# Mutating an antibody Fv against a FeoA-like domain

Target, a ferrous iron transporter FeoA-like domain-containing protein from Chloroflexota: MTLLNAPQDTWLKVIALEGGRNLRARLTQYGLFEGDSVRVVRAAPLRGPLIIEVNGREIALGRRVADKIVVEAKDATGADRPTQ

Starting Fv: VH: DVQLQESGPSLVKPSQTLSLTCSVTGDSITSTLWSWIRKFPGNRLEYMGFVNINGNARYNPSLKSRISITRDTSKNQYYLDLNSVTTEDTATYYCANLLFDYWGQGTLVTVSA VL: DIVLTQSPATLSVTPGNSVSLSCRASQSISSILHWYQQKSHESPRLLIKYASTLESGIPSRFSGSGSGTDFTLSINSVETEDFGMYFCQQDYSFPLTFGGGTKLEIK

The predicted pose of the binder on its target:
């Protein structure tokens, strides 16, 4: 699933940053990498940006960018919050 | 052209804080992510952490809470603070932007009583 | 953390011969693997980015290949200026990690 289609308030693992090297370079410059744990905090109304939590910070992602971030649910056996 | 230059003390006593400055010319420190890397005796490289385009830092967990990376956009500088140092922190310290392949010259910091 | 294992640790070569240096990742890192050269008393120099893209200003005798977990840096017809340390590095996942290095020396 992508971050755009993921449930809110759920810790997810980033498994791929799709959309090419330029998009990946932008996301890593903001400190988002594959393997990171993320949570969708809220979506702005009227198809606005997603607010996500990663590494103890909130960042806003456009919906088109969020649809390029492939995620999976974290292990139900007690995966911890990501450490900073 | 982008240039990076490390500065700071070459000798630090155990339990003190190691403080280094990286001065950047030819680009704004708000334009990309900037890193600290160190090379131990024996040629092992360790990525220490970064300060990103928004001024947020992220640290290698191996350094726990001993590390702080900050920046001053008005001076176009970013900084490394490593507290509670031991002799195992003796290394050559580099500032770098790995995404754009620019490295400083490196500065040897020796931790010795 | 993603562990990068470089082999061999030391590679002795006569100038004019060709060599290959190996880097193996502990998990798939796609092609997000970079190669650096470091000579004595110098800072690292980027050679290859994204496994196979030659950095501007690097001689064409350097090339890179691989994806997933197995990566190779090749040097065709080694020149005396090529002796030094070679490191692979990944920025696929944080923390960024380096391989242990391969020393290329004259023999």
């Amino acid at each position: 699933m992508t971050l755009l289609n993921a449930p809110q308030d759920t810790w997810l693992k980033v498994i791929a940053l799709e959309g090419g090297r330029n998009l990946r370079a932008r996301l890593t410059q903001y400190g988002l990498f594959e393997g990171d744990s993320v949570r969708v905090v809220r979506a702005a109304p009227l198809r606005g940006p997603l607010i996500i939590e990663v590494n103890g910070r909130e960042i806003a992602l456009g919906r088109r960018v969020a649809d390029k971030i492939v995620v999976e649910a974290k292990d139900a056996t007690g995966a911890d919050r990501p450490t900073q | 052209d982008v240039q990076l230059q490390e500065s700071g003390p070459s000798l630090v006593k155990p339990s003190q804080t190691l403080s280094l400055t990286c001065s950047v010319t030819g680009d704004s420190i708000t334009s990309t992510l900037w890193s600290w890397i160190r090379k131990f005796p024996g040629n092992r490289l360790e990525y220490m952490g970064f300060v990103n385009i928004n001024g947020n830092a992220r640290y290698n967990p191996s350094l726990k809470s001993r590390i702080s990376i900050t920046r001053d956009t008005s001076k176009n500088q970013y900084y490394l603070d490593l507290n509670s140092v031991t002799t195992e922190d003796t290394a050559t310290y580099y500032c770098a932007n790995l995404l754009f392949d620019y490295w400083g010259q490196g500065t040897l910091v020796t931790v010795s009583a | 953390d993603i562990v990068l294992t470089q082999s061999p640790a030391t590679l002795s070569v006569t100038p004019g011969n060709s060599v290959s240096l190996s880097c193996r990742a502990s998990q798939s890192i796609s092609s997000i693997l970079h190669w650096y050269q470091q000579k004595s008393h110098e800072s690292p120099r980027l050679l290859i980015k994204y496994a196979s893209t030659l950095e501007s200003g690097i001689p064409s005798r350097f090339s890179g290949s691989g994806s997933g977990t197995d990566f190779t840096l090749s040097i065709n017809s080694v020149e005396t200026e090529d002796f030094g340390m070679y490191f692979c590095q990944q920025d696929y996942s944080f923390p960024l990690t380096f391989g242990g290095g391969t020393k290329l020396e004259i023999k």

The site combines a helical stretch (Arg21, Arg24, Ala25, Thr28, Gln29, Tyr30), loop residues (Gly31, Phe33, Glu34, Asn55) and strand residues (Asp36, Arg57, Ile59). Target residues have no prefix, while H: and L: mark the antibody's heavy and light chains, each numbered sequentially.

All structures and binding effects here are computed, not measured. Each round mutates the template, the best design so far, and is compared with it.

## Round 1: H:N54D

H:Asn54, in CDR-H2, rests against Tyr30. The variant scores level with the template and is not kept. Aspartate, nearly the same shape, preserves that contact, and H:Leu99 picks up Ala25 to no evident benefit.

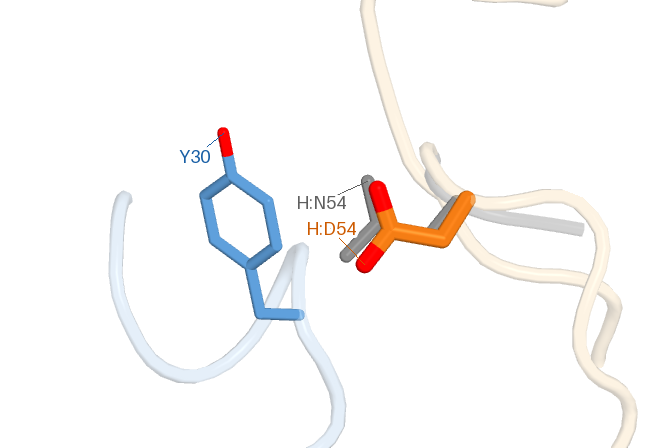
H:N54D beside Tyr30, with the old side chain gray, the new one orange and target residues blue. In every panel, a dashed line is a polar contact in that particular model; some don't hold up in repeat predictions, and the text doesn't count them.

## Round 2: H:R58N and L:F94W

H:Arg58, in CDR-H2, forms a salt bridge with Asp36 and hydrogen bonds to Asn55 and the Gly31 backbone. L:Phe94, in CDR-L3, lies against Phe33. The pair is predicted to impair binding and is dropped. The variant cannot be placed reliably. Lost charge pairing or added bulk could be responsible.

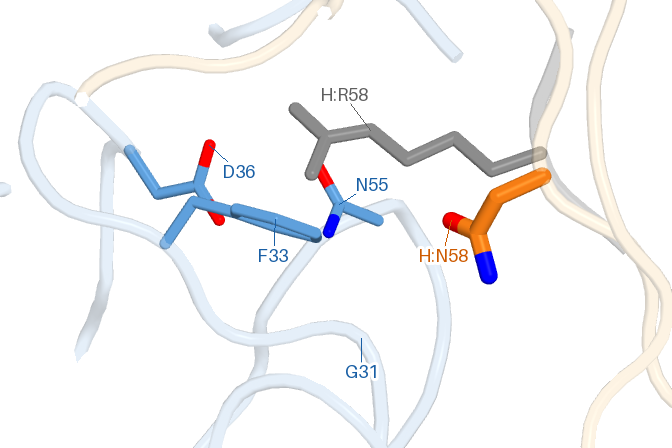
H:R58N near Gly31, Phe33, Asp36 and Asn55, with the variant laid onto the template's pose.

## Round 3: H:F50V

H:Phe50, in CDR-H2, covers Gly31 and Phe33. Valine scores below the template, which stays. No dependable pose emerges, but valine is probably too short to reach the surface that glycine leaves open.

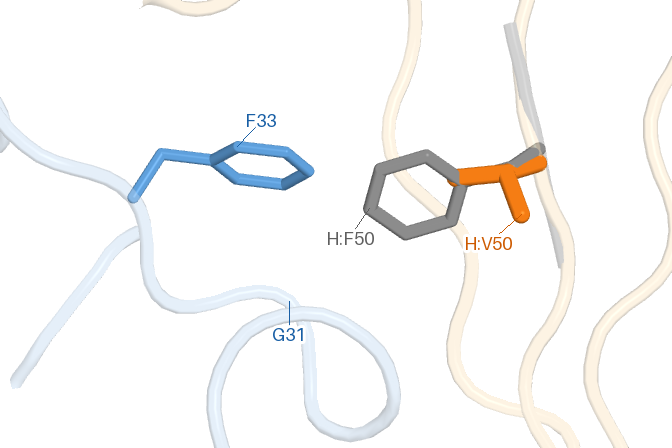
H:F50V near Gly31 and Phe33, with the variant laid onto the template's pose.

## Round 4: H:N56Y and L:Y92L

H:Asn56, in CDR-H2, touches Arg57. L:Tyr92, in CDR-L3, contacts Glu34 and hydrogen-bonds through its backbone to Arg24. Together the mutations are predicted to improve binding, and both enter the template.

H:Tyr56 lies against Arg57, where a ring plausibly offers more surface than an amide. L:Leu92 still touches Glu34, and its backbone now bonds to that residue's backbone instead of Arg24. This round cannot divide the credit.

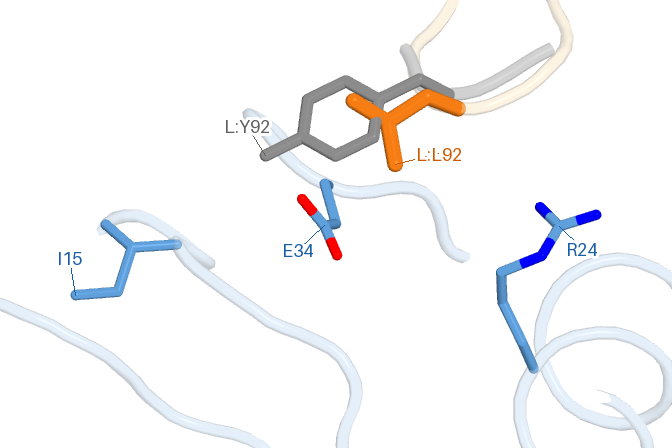
L:Y92L with Ile15, Arg24 and Glu34.

## Round 5: H:R58Y and L:I32M

H:Arg58 pairs with Asp36 and touches Asn55, while L:Ile32, in CDR-L1, leans on Arg24. This variant scores far below the template and is discarded. Its pose is uncertain. Tyrosine cannot supply the salt bridge, making this another setback without arginine, though methionine may share the blame.

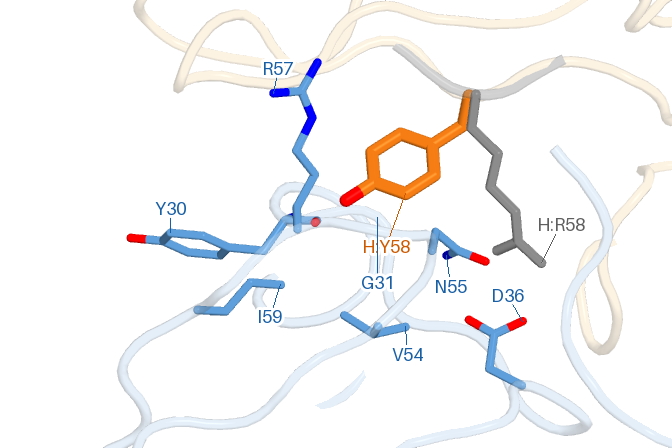
H:R58Y near Gly31, Asp36, Asn55 and Arg57, with the variant laid onto the template's pose.

## Round 6: H:N54D

H:Asn54 still rests against Tyr30, now with H:Tyr56 nearby. This time aspartate scores above the template and is kept.

It only grazes Tyr30 and Arg57, but H:Asn52 gains a hydrogen bond to the Gln29 backbone. Attraction to the positive Arg57 may help. Since the same mutation was neutral in round 1, its value seems to depend on the round 4 changes.

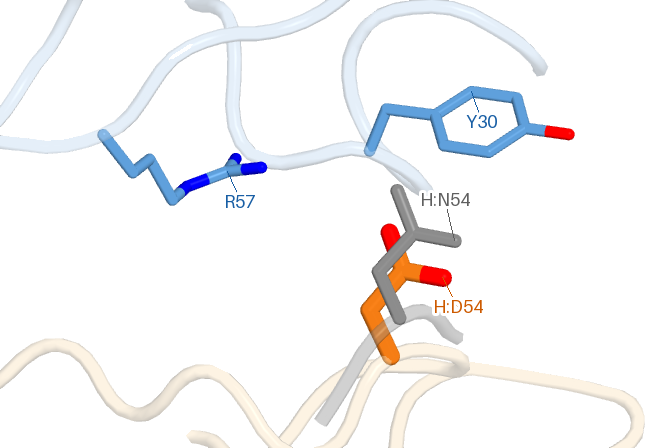
H:N54D with Tyr30 and Arg57.

## Round 7: L:Y50W and L:F94W

L:Tyr50, in CDR-L2, lies against Arg21, and L:Phe94 against Phe33. The double mutant scores below the template and is set aside. Each tryptophan keeps its predecessor's partner, so the contacts do not explain the decline.

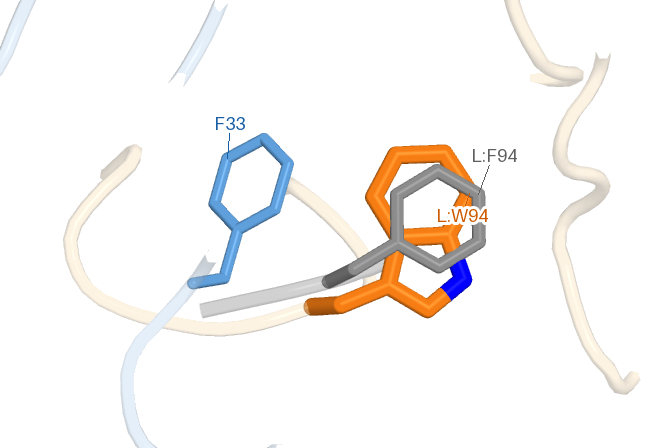
L:F94W beside Phe33.

## Round 8: H:Y56N

H:Tyr56 spans Asn55 and Arg57. Restoring asparagine is predicted to impair binding, so tyrosine stays.

Asparagine touches and hydrogen-bonds to Arg57 but leaves Asn55. Neighboring residues gain contacts with Gln29 and Tyr30, while H:Leu33 and H:Asn52 lose hydrogen bonds to Gln29. This isolates a benefit from the tyrosine, whose broad face apparently outweighs the new polar bond.

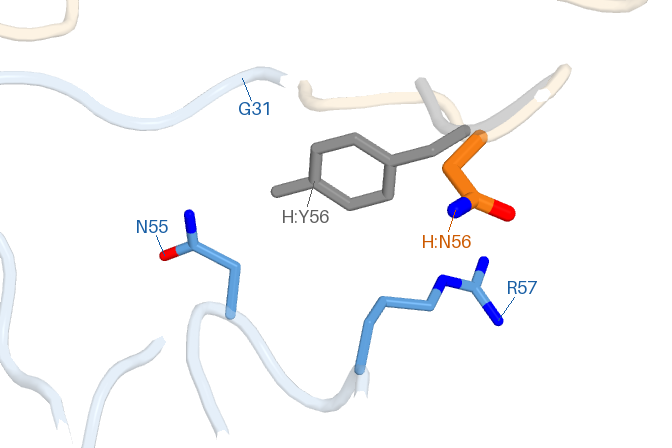
H:Y56N with Gly31, Asn55 and Arg57.

## Round 9: H:T32K and L:Y50D

H:Thr32, in CDR-H1, hydrogen-bonds to Gln29, and L:Tyr50 contacts Arg21. Scoring far below the template, the pair goes no further. The modelled placement is unreliable. Lysine may be too long for the spot beside Gln29, or aspartate may be a poor substitute for a ring despite complementing the charge of Arg21.

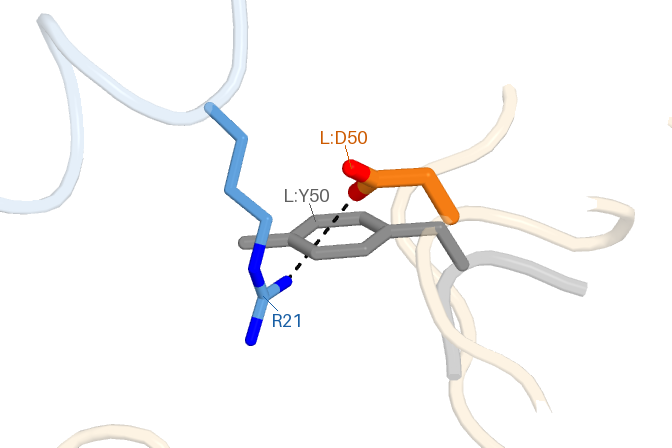
L:Y50D beside Arg21.

## Round 10: H:I53V and H:D54N

In CDR-H2, H:Ile53 sits against Tyr30, and H:Asp54 brushes Tyr30 and Arg57. These conservative mutations are predicted to impair binding severely, and neither is kept.

Valine still meets Tyr30, but asparagine loses the slight contact with Arg57, and the bond from H:Asn52 to the Gln29 backbone disappears. That undoes the gain of round 6, and the shorter valine may add to the cost.

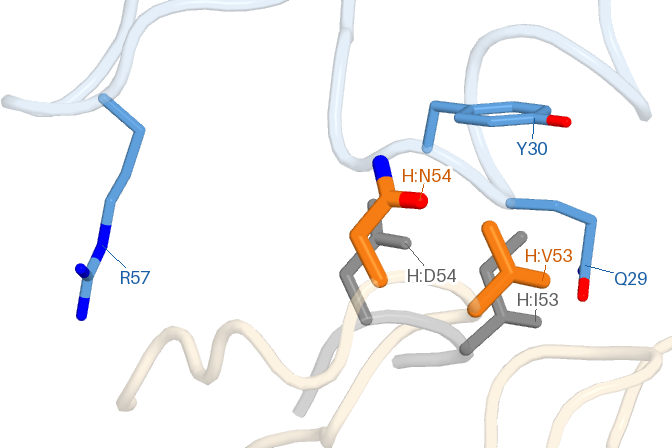
H:I53V and H:D54N with Gln29, Tyr30 and Arg57.

## Round 11: H:T32S and H:N52S

H:Thr32 hydrogen-bonds to Gln29, and H:Asn52, in CDR-H2, to the backbones of Gln29 and Tyr30. The variant scores above the template and replaces it.

H:Ser32 keeps its bond, while H:Ser52 simply rests against Tyr30. H:Ile53 now touches Gln29 and bonds to it backbone to backbone, and H:Asp54 settles against Tyr30, although H:Arg58 loses its bond to Gly31. Smaller side chains may let the loops approach the helix more closely, but neither serine is tested alone.

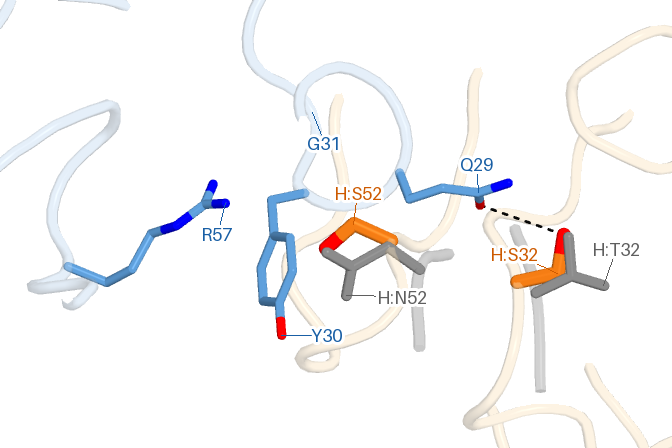
H:N52S and H:T32S with Gln29, Tyr30, Gly31 and Arg57.

## Round 12: L:F94L

L:Phe94 meets Phe33 ring to ring. Leucine is predicted to impair binding, leaving the template unchanged. It still reaches Phe33, but L:Leu96 no longer does, and L:Leu92 loses its backbone bond to Glu34. The phenyl ring probably helps seat the whole of CDR-L3.

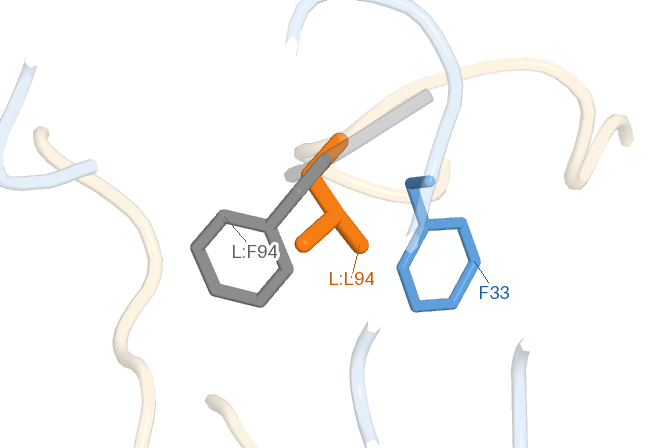
L:F94L beside Phe33.

## Round 13: H:Y56N and H:L98S

H:Tyr56 covers Asn55 and Arg57, while H:Leu98, in CDR-H3, lies against Thr28 and Gln29. The combination falls far below the template in score and is dropped.

Asparagine retains only Arg57, with H:Arg58 now touching Asn55. Serine hydrogen-bonds to Gln29 but gives up Thr28. The decline exceeds that of H:Y56N alone, suggesting that the leucine's nonpolar bulk matters too, although the templates differ.

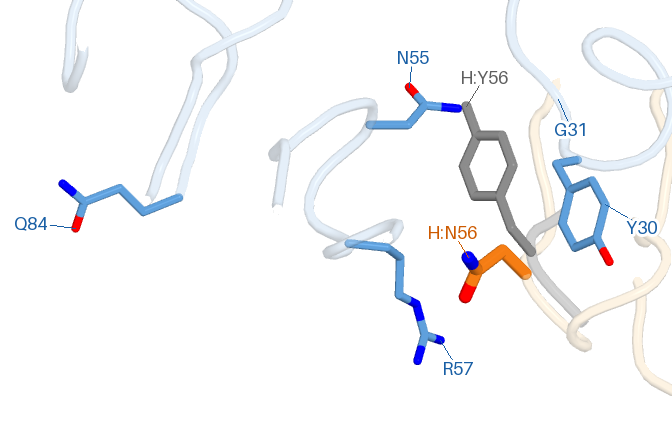
H:Y56N with Tyr30, Gly31, Asn55 and Arg57.

## Round 14: L:I32L and L:S93K

L:Ile32 contacts Arg24, and L:Ser93, in CDR-L3, skims Phe33 and Glu34. Predicted binding is essentially unchanged, so the template stands. Leucine keeps the Arg24 contact. Lysine lies against Glu34 without forming a salt bridge, which may be why its charge brings no evident gain.

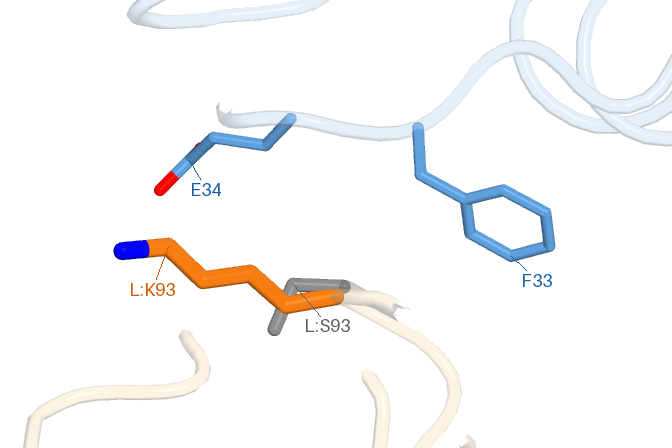
L:S93K with Phe33 and Glu34.

## Round 15: H:F50Y

H:Phe50 sits over Gly31 and Phe33. Adding a hydroxyl is predicted to impair binding sharply, and phenylalanine is retained. The Fv takes a different pose, with the tyrosine against Ile15. The original spot probably lacks room or a polar partner for the hydroxyl.

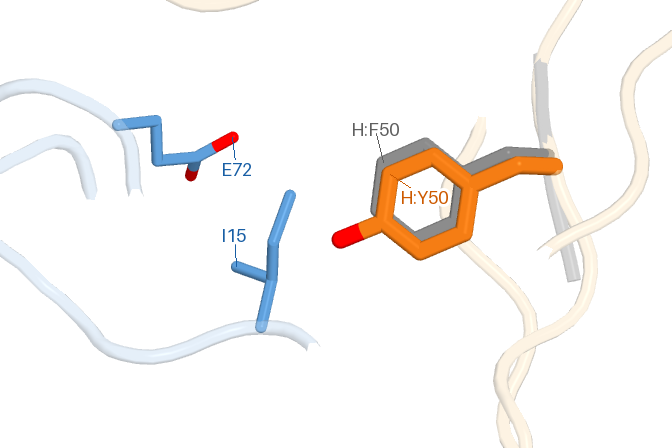
H:F50Y with Ile15 and Glu72, the template laid onto the variant's pose.

## Round 16: L:L92V

L:Leu92 touches Glu34 and bonds to it backbone to backbone. Valine scores about the same and is not adopted. Both interactions survive, though L:Asp91 loses its backbone bond to Arg24. A main-chain bond can plausibly accommodate either side chain.

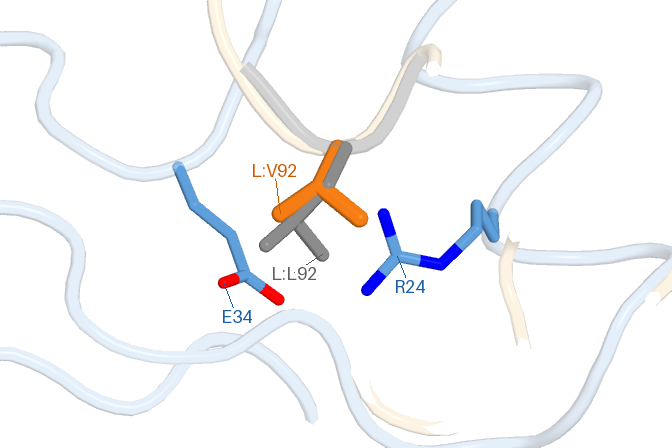
L:L92V with Arg24 and Glu34.

## The resulting design

The best design comes from round 11 and carries H:T32S, H:N52S, H:N54D, H:N56Y and L:Y92L. It scores far above the starting Fv, with moderate confidence in the predicted interface.

Final Fv: VH: DVQLQESGPSLVKPSQTLSLTCSVTGDSITSSLWSWIRKFPGNRLEYMGFVSIDGYARYNPSLKSRISITRDTSKNQYYLDLNSVTTEDTATYYCANLLFDYWGQGTLVTVSA VL: DIVLTQSPATLSVTPGNSVSLSCRASQSISSILHWYQQKSHESPRLLIKYASTLESGIPSRFSGSGSGTDFTLSINSVETEDFGMYFCQQDLSFPLTFGGGTKLEIK

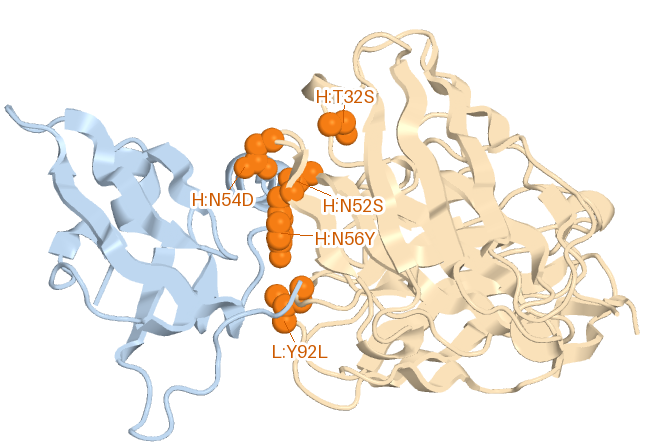
The final complex, with the target pale blue, the Fv pale orange and side chains that differ from the start as orange spheres.

## What this target wants

Around Gly31 and Phe33, the predictions favor phenylalanine at both H:50 and L:94, with L:Leu96 alongside. Along the helix at Thr28, Gln29 and Tyr30, they favor the small serines at H:32 and H:52 as a pair, supported by nonpolar H:Leu33, H:Ile53 and H:Leu98.

Arg57 appears best served by tyrosine at H:56 together with aspartate at H:54, which forms a salt bridge with it in the final model. H:Arg58 pairing with Asp36 and L:Tyr50 against Arg21 look worth keeping, although both were only changed alongside other residues. L:32, L:92 and L:93 seem more tolerant.

The predictions argue against shrinking either phenylalanine, adding a hydroxyl at H:50, or trading broad side-chain contact at H:56, and probably H:98, for a small polar group.